The target is a SPIN-DOC-like zinc-finger domain-containing protein from Araneus ventricosus.

Target sequence: MASGKKKRRTEEENREFNQDWTESFAFICNTDGLLTCLICHEKLGHNKKSNLERHFTTKHTQFADKYPTGDARKKAVDELQKNSQVPC

Starting antibody Fv, with heavy (H:) and light (L:) chains each numbered sequentially: VH: QVQLVQSGAEVKKPGASVKLSCKASGYTFTKHNMHWVRQAPGQSLEWLGWINPLFDLTQYSQKFQDRVTITRDTSARTSYMELSSLRSGDTAVYFCARLMVIQLGVYLDYWGKGTLVTVSS VL: DIQMTQSPDSLAVSLGERATINCKSSQSFPDSKNGKYNLAWYQQKPGQPPKVLIYWASRRESGVPDRFSASGSGTDFTLTISSLQAADVAVYYCHQSESLPYTFGQGTKVEIK

This is the structural model for those sequences.
């Protein structure tokens, strides 16, 4: 299991980021230091949970209804995350 | 090579609906969102909405949300855009465009040739 | 909504001369630690769809000649054609994909003087 030596920069840039936010609200932190919605790719400059939740609940009701919290949402978010990675 | 082949020109009367198609080839259809954008004669581009064809998720411009519907048929690798309650101001070329995602950055990398919709009485 | 305003609306430039197009957003793009913004530049010739030239505000798409360059941050973005060629006669659009709805500038028509 790798300790976080080479990951310090990422953790400092993302110190308020919580992996539960990815599964709950479909957000990921990127190297630009911003949170990106995996559904619509909008960026949020603020790492506050309430901002992520507001975006998710107001803009992605269709996704939230279709994939309720739990295994279904986790699987859907995992697939969205795969589709957001395009090798250069 | 990526191609987006759009349906042919349409002439409609005010109050009618139009349904346009965009058939994709040369890539995995479900891996890219599809966007719809229009351009009125002599004017700039105006975004209408998008679809994630894997999850059948859509989001529409607030200006058009009451009149636009975007769908897809994954087996036909085709996206559709329907615009209802047409008016003369809807005369435009309608494009489909593929969303490219690179390291979570996004832009529209391939565009169809567009479909002219003319709305006249 | 983020509105994008281009200047000038039209530009006449002699062959081999520099063309510069500005694009201003109504809202500042969030500061990006890696300098990458969801701002793209498109070229459109008559009867054709737009063709992407630049993404991330400054990165050339594959196959785009290096006479095209772009930069910017915050609210101010610039596309430069360092040595205009006949093939560059077109309308150019900036486009933001930071937030929905996506919005385009009104376009800048570039012509040979």
């Amino acid at each position: 299991m790798a300790s976080g030596k080479k990951k310090r920069r990422t953790e400092e840039e993302n110190r308020e980021f919580n992996q539960d936010w990815t599964e709950s609200f479909a957000f990921i932190c990127n190297t630009d230091g911003l949170l990106t919605c995996l559904i619509c790719h909008e960026k949020l400059g603020h790492n506050k949970k309430s901002n992520l939740e507001r975006h998710f609940t107001t803009k992605h009701t269709q996704f939230a209804d279709k994939y309720p919290t739990g295994d279904a949402r986790k699987k859907a978010v995992d697939e969205l995350q795969k589709n957001s990675q395009v090798p250069c | 090579q990526v191609q987006l082949v759009q349906s042919g020109a349409e002439v409609k009367k005010p109050g009618a609906s139009v349904k346009l198609s965009c058939k994709a080839s040369g890539y995995t259809f479900t891996k890219h969102n599809m966007h719809w954008v229009r351009q009125a004669p002599g004017q700039s581009l105006e975004w209408l909405g998008w679809i994630n064809p894997l999850f059948d998720l859509t989001q529409y411009s607030q200006k058009f949300q009451d009149r636009v519907t975007i769908t897809r048929d994954t087996s036909a690798r085709t996206s559709y855009m329907e615009l209802s309650s047409l008016r003369s101001g809807d005369t435009a070329v309608y494009f489909c465009a593929r969303l490219m995602v690179i390291q979570l950055g996004v832009y529209l990398d391939y565009w169809g040739k567009g479909t002219l919709v003319t709305v006249s009485s | 909504d983020i509105q994008m305003t281009q200047s000038p609306d039209s530009l006449a430039v002699s062959l081999g001369e520099r063309a510069t197009i500005n694009c201003k957003s109504s809202q500042s793009f969030p500061d990006s630690k890696n300098g990458k913004y969801n701002l793209a530049w498109y070229q459109q010739k008559p009867g054709q769809p737009p063709k992407v030239l630049i993404y991330w505000a400054s990165r050339r798409e594959s196959g785009v000649p290096d006479r095209f360059s772009a930069s910017g941050s915050g609210t101010d973005f610039t596309l430069t054609i360092s040595s205009l060629q006949a093939a560059d006669v077109a309308v150019y659009y900036c486009h933001q994909s930071e937030s929905l709805p996506y919005t385009f500038g009104q376009g800048t028509k570039v012509e040979i003087k």

Every structure and binding effect here is computed, and none is measured.

## Mutant 1

Q: Do H:D56M, L:N34F and L:L100Y impair binding of the first template, the starting design?

A: Yes, predicted binding is impaired. In CDR-L3, L:Y100 adds contacts with target C40. However, L:F34 in CDR-L1 cannot keep asparagine's hydrogen bond to target T31, and H:M56 in CDR-H2 loses its faint contact with target Q62 and K66.

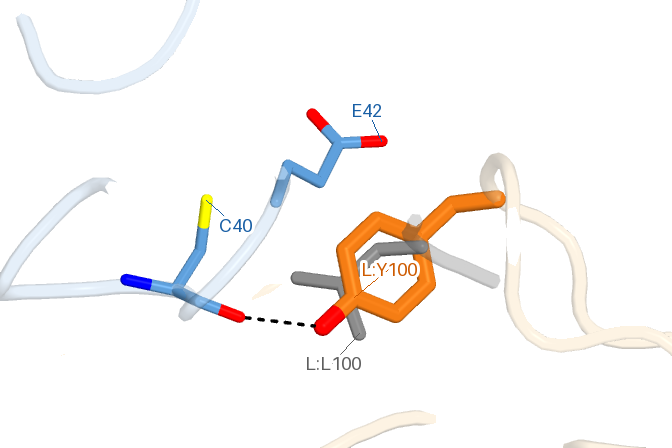
L:L100Y beside C40 and E42, with the old side chain gray, the new one orange and target residues blue. Each close-up shows one of several predicted models, with close polar atoms joined by dashes; a bond that most other predictions lack is treated as absent in the text.

## Mutant 2

Q: Could you tell me whether H:L104S, L:P30Y and L:E98Y are likely to hurt the interaction?

A: Yes, they likely hurt it badly. No reliable pose emerges, so the cause is uncertain. In the template, H:L104 in CDR-H3 rests against target I28, N30 and T36, L:P30 meets target L34, and L:E98 forms a salt bridge with target K43.

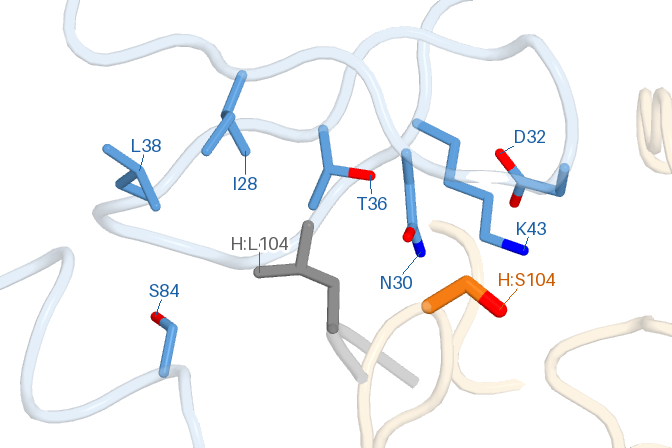
H:L104S, overlaid on the template's pose, near I28, N30 and T36.

## Mutant 3

Q: May I ask whether H:F55L and L:L100T weaken the binder's hold?

A: No, the predicted hold is about the same. The smaller H:L55 keeps phenylalanine's contacts with target Y67, A76 and L80, giving up E79. The pose shifts, and L:T100 hydrogen-bonds to target K59 instead of E42. Gains and losses may cancel, and the template stays.

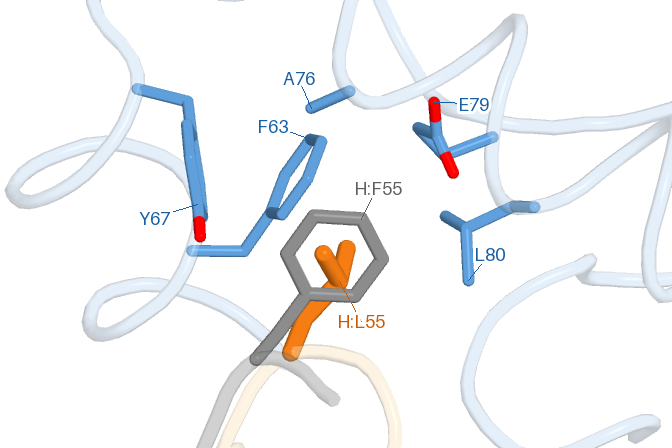
H:F55L among Y67, A76, E79 and L80.

## Mutant 4

Q: After H:L99G, H:L104R and L:N34Q, does the binder bind more or less avidly?

A: Far less avidly, the prediction suggests, and without a trustworthy pose. Arginine may fit poorly where leucine meets target I28 and T36, but glycine could also loosen CDR-H3, and the longer glutamine could miss target T31.

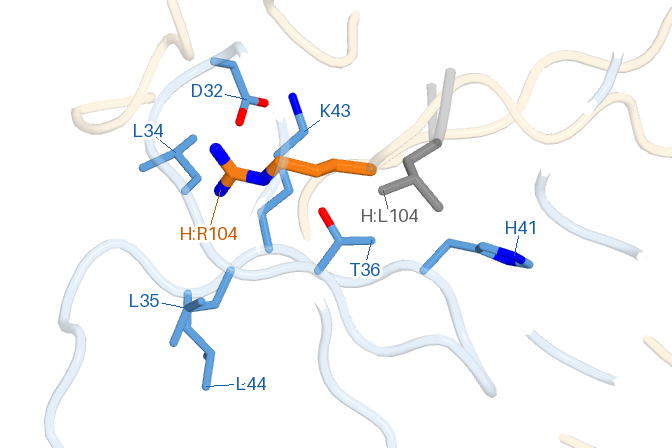
H:L104R, overlaid on the template's pose, near D32, T36 and K43.

## Mutant 5

Q: Do H:L99F and H:V101Y impair binding?

A: Yes, modelled binding suffers. Both CDR-H3 rings lie against target H41, and H:Y101 keeps valine's contact with target S84. Yet H:L104 leaves target I28 and T36, and L:N34 loses its bond to target T31. The added bulk may displace the loop.

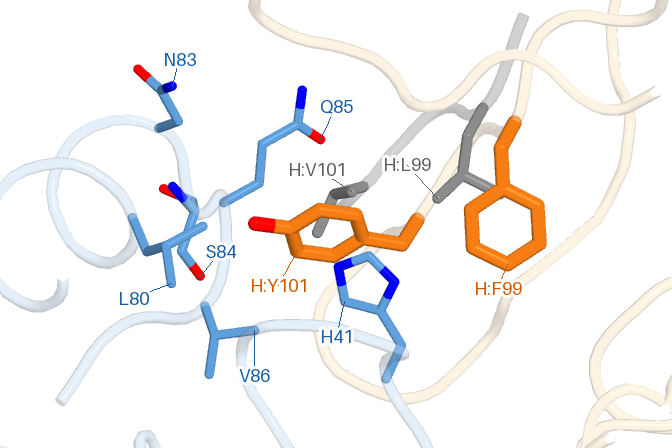
H:V101Y and H:L99F near H41 and S84.

## Mutant 6

Q: Are H:T30L and H:L104G likely to hurt the interaction?

A: Yes, they likely do. In CDR-H1, H:L30 only grazes target N83, as threonine does. Lacking a side chain, H:G104 gives up the packing against target I28, N30 and T36, and neighboring H:Q103 loses its backbone bond to N30.

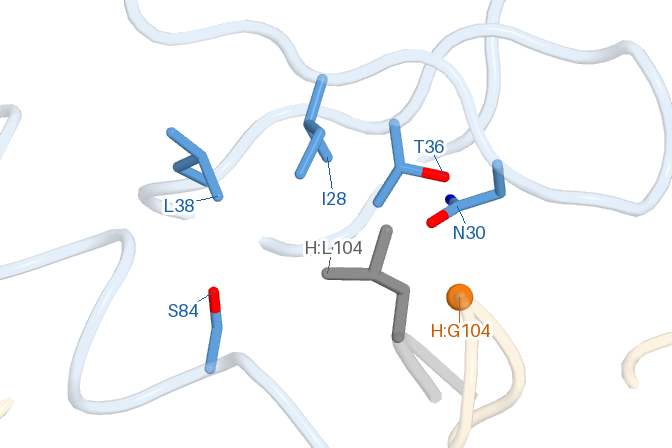
H:L104G beside I28, N30 and T36.

## Mutant 7

Q: Do H:L104I and L:N34I reduce the binder's hold?

A: Yes, the predicted hold is reduced. Isoleucine branches closer to the backbone than leucine, and H:I104 meets target N30 and D32 while missing I28 and T36. Nonpolar L:I34 cannot keep the bond to target T31.

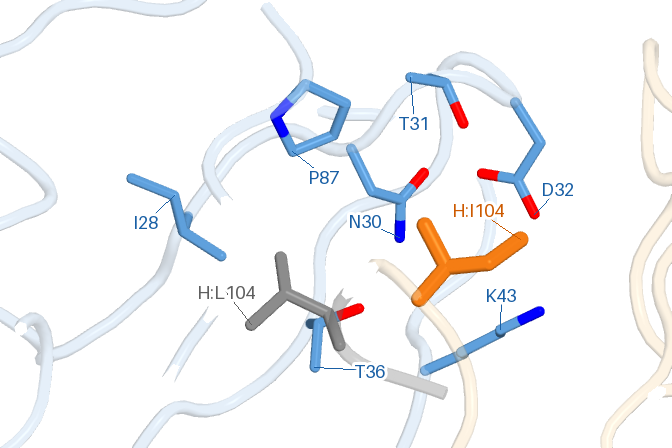
H:L104I near I28, N30, D32 and T36.

## Mutant 8

Q: After H:F55Y and H:D56R, is binding more or less avid?

A: Less avid, by prediction. H:Y55 keeps the ring's packing and gains a hydrogen bond to the target A76 backbone, but loses its backbone bond to target K66. H:R56 no longer brushes that lysine, perhaps because like charges repel.

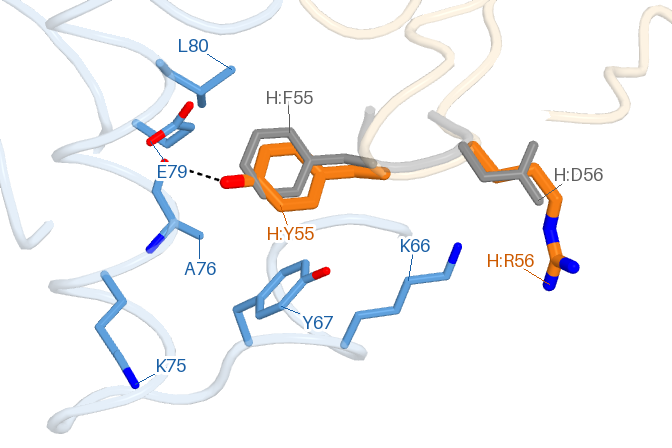
H:F55Y and H:D56R near K66, Y67 and A76.

## Mutant 9

Q: Do H:N33Y and L:E98M impair binding?

A: No, they improve predicted binding. In CDR-H1, asparagine hardly reaches target I39 and H41, whereas H:Y33 lies against both and hydrogen-bonds to the I39 backbone. L:M98 stays against target K43, trading the salt bridge for a bond between backbones. Either mutation may contribute, and both enter the new template.

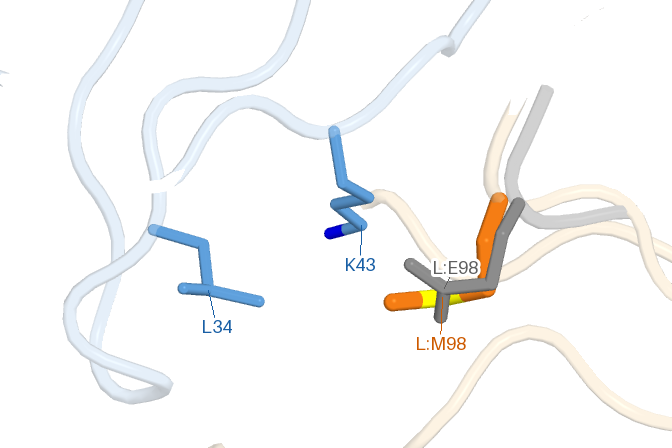
L:E98M beside L34 and K43.

## Mutant 10

Q: Would you expect H:Q59Y, L:K33W and L:M98H to hurt the interaction?

A: Yes, a large loss is expected. H:Y59 in CDR-H2 gains packing against target K59, but L:H98 loses the backbone bond to target K43. Bulky L:W33 in CDR-L1 rests against target N30 instead of D32 and G33, possibly disrupting H:Q103, whose bond to N30 disappears.

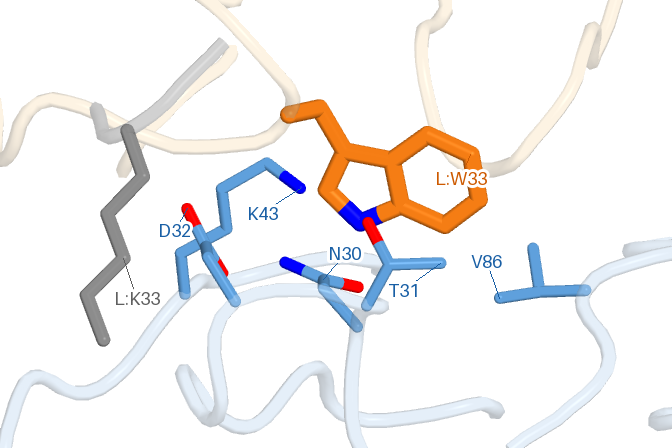
L:K33W near N30 and D32, with the template overlaid on the new pose.

## Mutant 11

Q: Might H:Y33V and L:P30S loosen the binder's hold?

A: Yes, the modelled hold is much weaker. Valine lacks tyrosine's reach and hydroxyl, and the contacts with target I39 and H41 vanish. Polar L:S30 only skims target L34 and G45, where proline sits snugly.

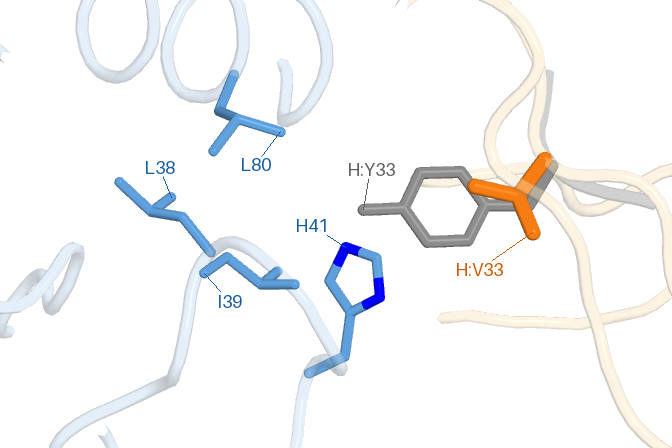
H:Y33V near I39 and H41.

## Mutant 12

Q: After H:T58L, H:L104N and L:S32H, does the binder bind more or less avidly?

A: Less avidly, the prediction says. H:L58 keeps the backbone bond to target Q62, and L:H32 gains contacts with target D32, L34 and K43. Polar H:N104 makes a backbone bond to K43 but abandons target I28 and T36, and bonds elsewhere to target N30, T31 and E42 disappear.

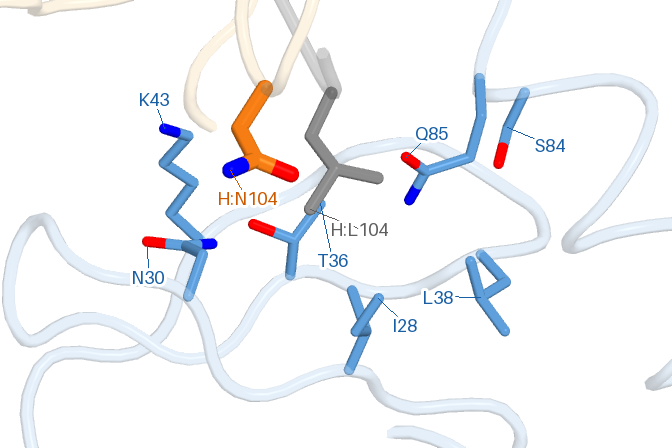
H:L104N near I28, N30, T36 and K43.

## Mutant 13

Q: Do H:W50H, H:L57G and L:P30N impair binding?

A: Yes, predicted binding falls sharply, leaving no dependable pose. All three mutations remove nonpolar surface that could matter. In the template, H:W50 of CDR-H2 covers target I39 and C40, H:L57 meets target Q62 and F63, and L:P30 touches target L34 and G45.

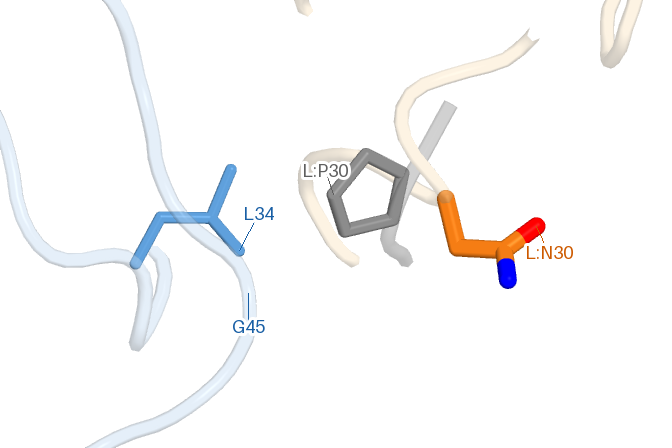
L:P30N beside L34 and G45.

## Mutant 14

Q: Are H:F55L, H:L104G and L:L100N likely to hurt the interaction?

A: No, the predicted interaction stays about the same, and the template is kept. H:L55 packs less widely but adds a backbone bond to target Y67. H:G104 and L:N100 trade their packing for backbone bonds to target K43 and E42, respectively. Compensation is plausible, so leucine at H:104 is not always essential.

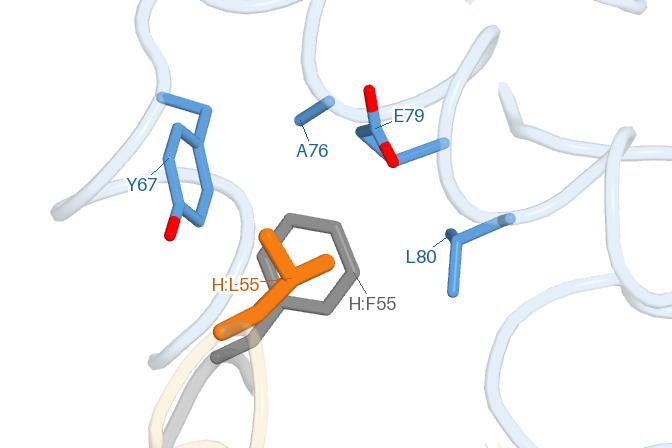
H:F55L beside Y67, A76, E79 and L80.

## Mutant 15

Q: Do H:Y33A, L:S99Y and L:L100T reduce the binder's hold?

A: Yes, the computed hold weakens. L:T100 hydrogen-bonds to target E42 and K59, while L:Y99 swaps serine's bond to E42 for packing. H:A33, like valine, loses target I39 and H41, which may outweigh the new bonds.

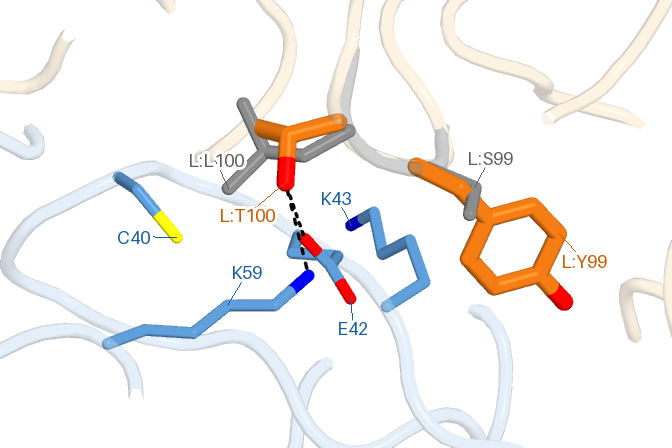
L:L100T and L:S99Y near E42 and K59.

## Mutant 16

Q: After H:F55L, H:V101I and L:L100T, is binding more or less avid?

A: More avid, according to the prediction, and all three are carried forward. One carbon larger than valine, H:I101 reaches target H41 and N83 as well as S84, and makes a backbone bond to target Q85. L:T100 stays against target C40, its hydroxyl suiting hydrogen bonds to target E42 and K59. H:L55 sheds target A76 and E79 but adds a backbone bond to Y67, while H:D56 gains a salt bridge with target K66. Mutant 3 lacks H:V101I and changes little, but its different template prevents crediting isoleucine alone.

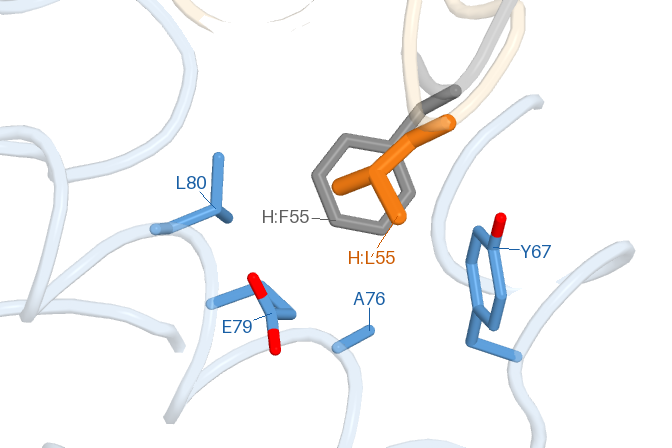
H:F55L against Y67, A76, E79 and L80.

## What the target wants

Mutant 16 is the best design overall, carrying H:N33Y, H:F55L, H:V101I, L:E98M and L:L100T. It has a confidently modelled interface and is predicted to bind far better than the start.

Final sequence: VH: QVQLVQSGAEVKKPGASVKLSCKASGYTFTKHYMHWVRQAPGQSLEWLGWINPLLDLTQYSQKFQDRVTITRDTSARTSYMELSSLRSGDTAVYFCARLMIIQLGVYLDYWGKGTLVTVSS VL: DIQMTQSPDSLAVSLGERATINCKSSQSFPDSKNGKYNLAWYQQKPGQPPKVLIYWASRRESGVPDRFSASGSGTDFTLTISSLQAADVAVYYCHQSMSTPYTFGQGTKVEIK

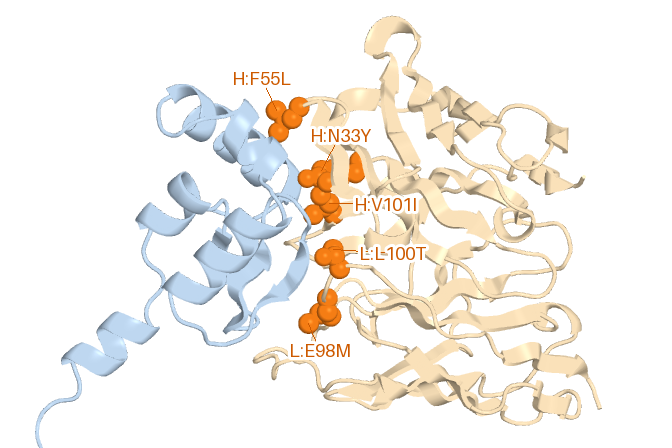
The final complex, with the target pale blue, the binder pale orange and changed side chains as orange spheres.

The predictions favor aromatic cover for target I39, C40 and H41, supplied by H:Y33 and H:W50. They favor medium aliphatic side chains nearby: H:L55 and H:L57 on the helical surface of target F63, Y67 and L80, H:I101 by target H41 and S84, and H:L104 against target I28 and T36.

In the light chain, the favored design keeps L:P30 against target L34 and L:M98 along target K43, where a salt bridge appears dispensable. Small polar side chains supply hydrogen bonds, from L:N34 to target T31 and from L:T100 to target E42 and K59. On the heavy chain, acidic H:D56 complements target K66.

The predictions discourage shrinking H:Y33, placing rings at both H:99 and H:101, and replacing L:P30, L:N34 or H:D56. Replacing H:L104 at best breaks even. Since every mutant combines mutations, these preferences remain inferences.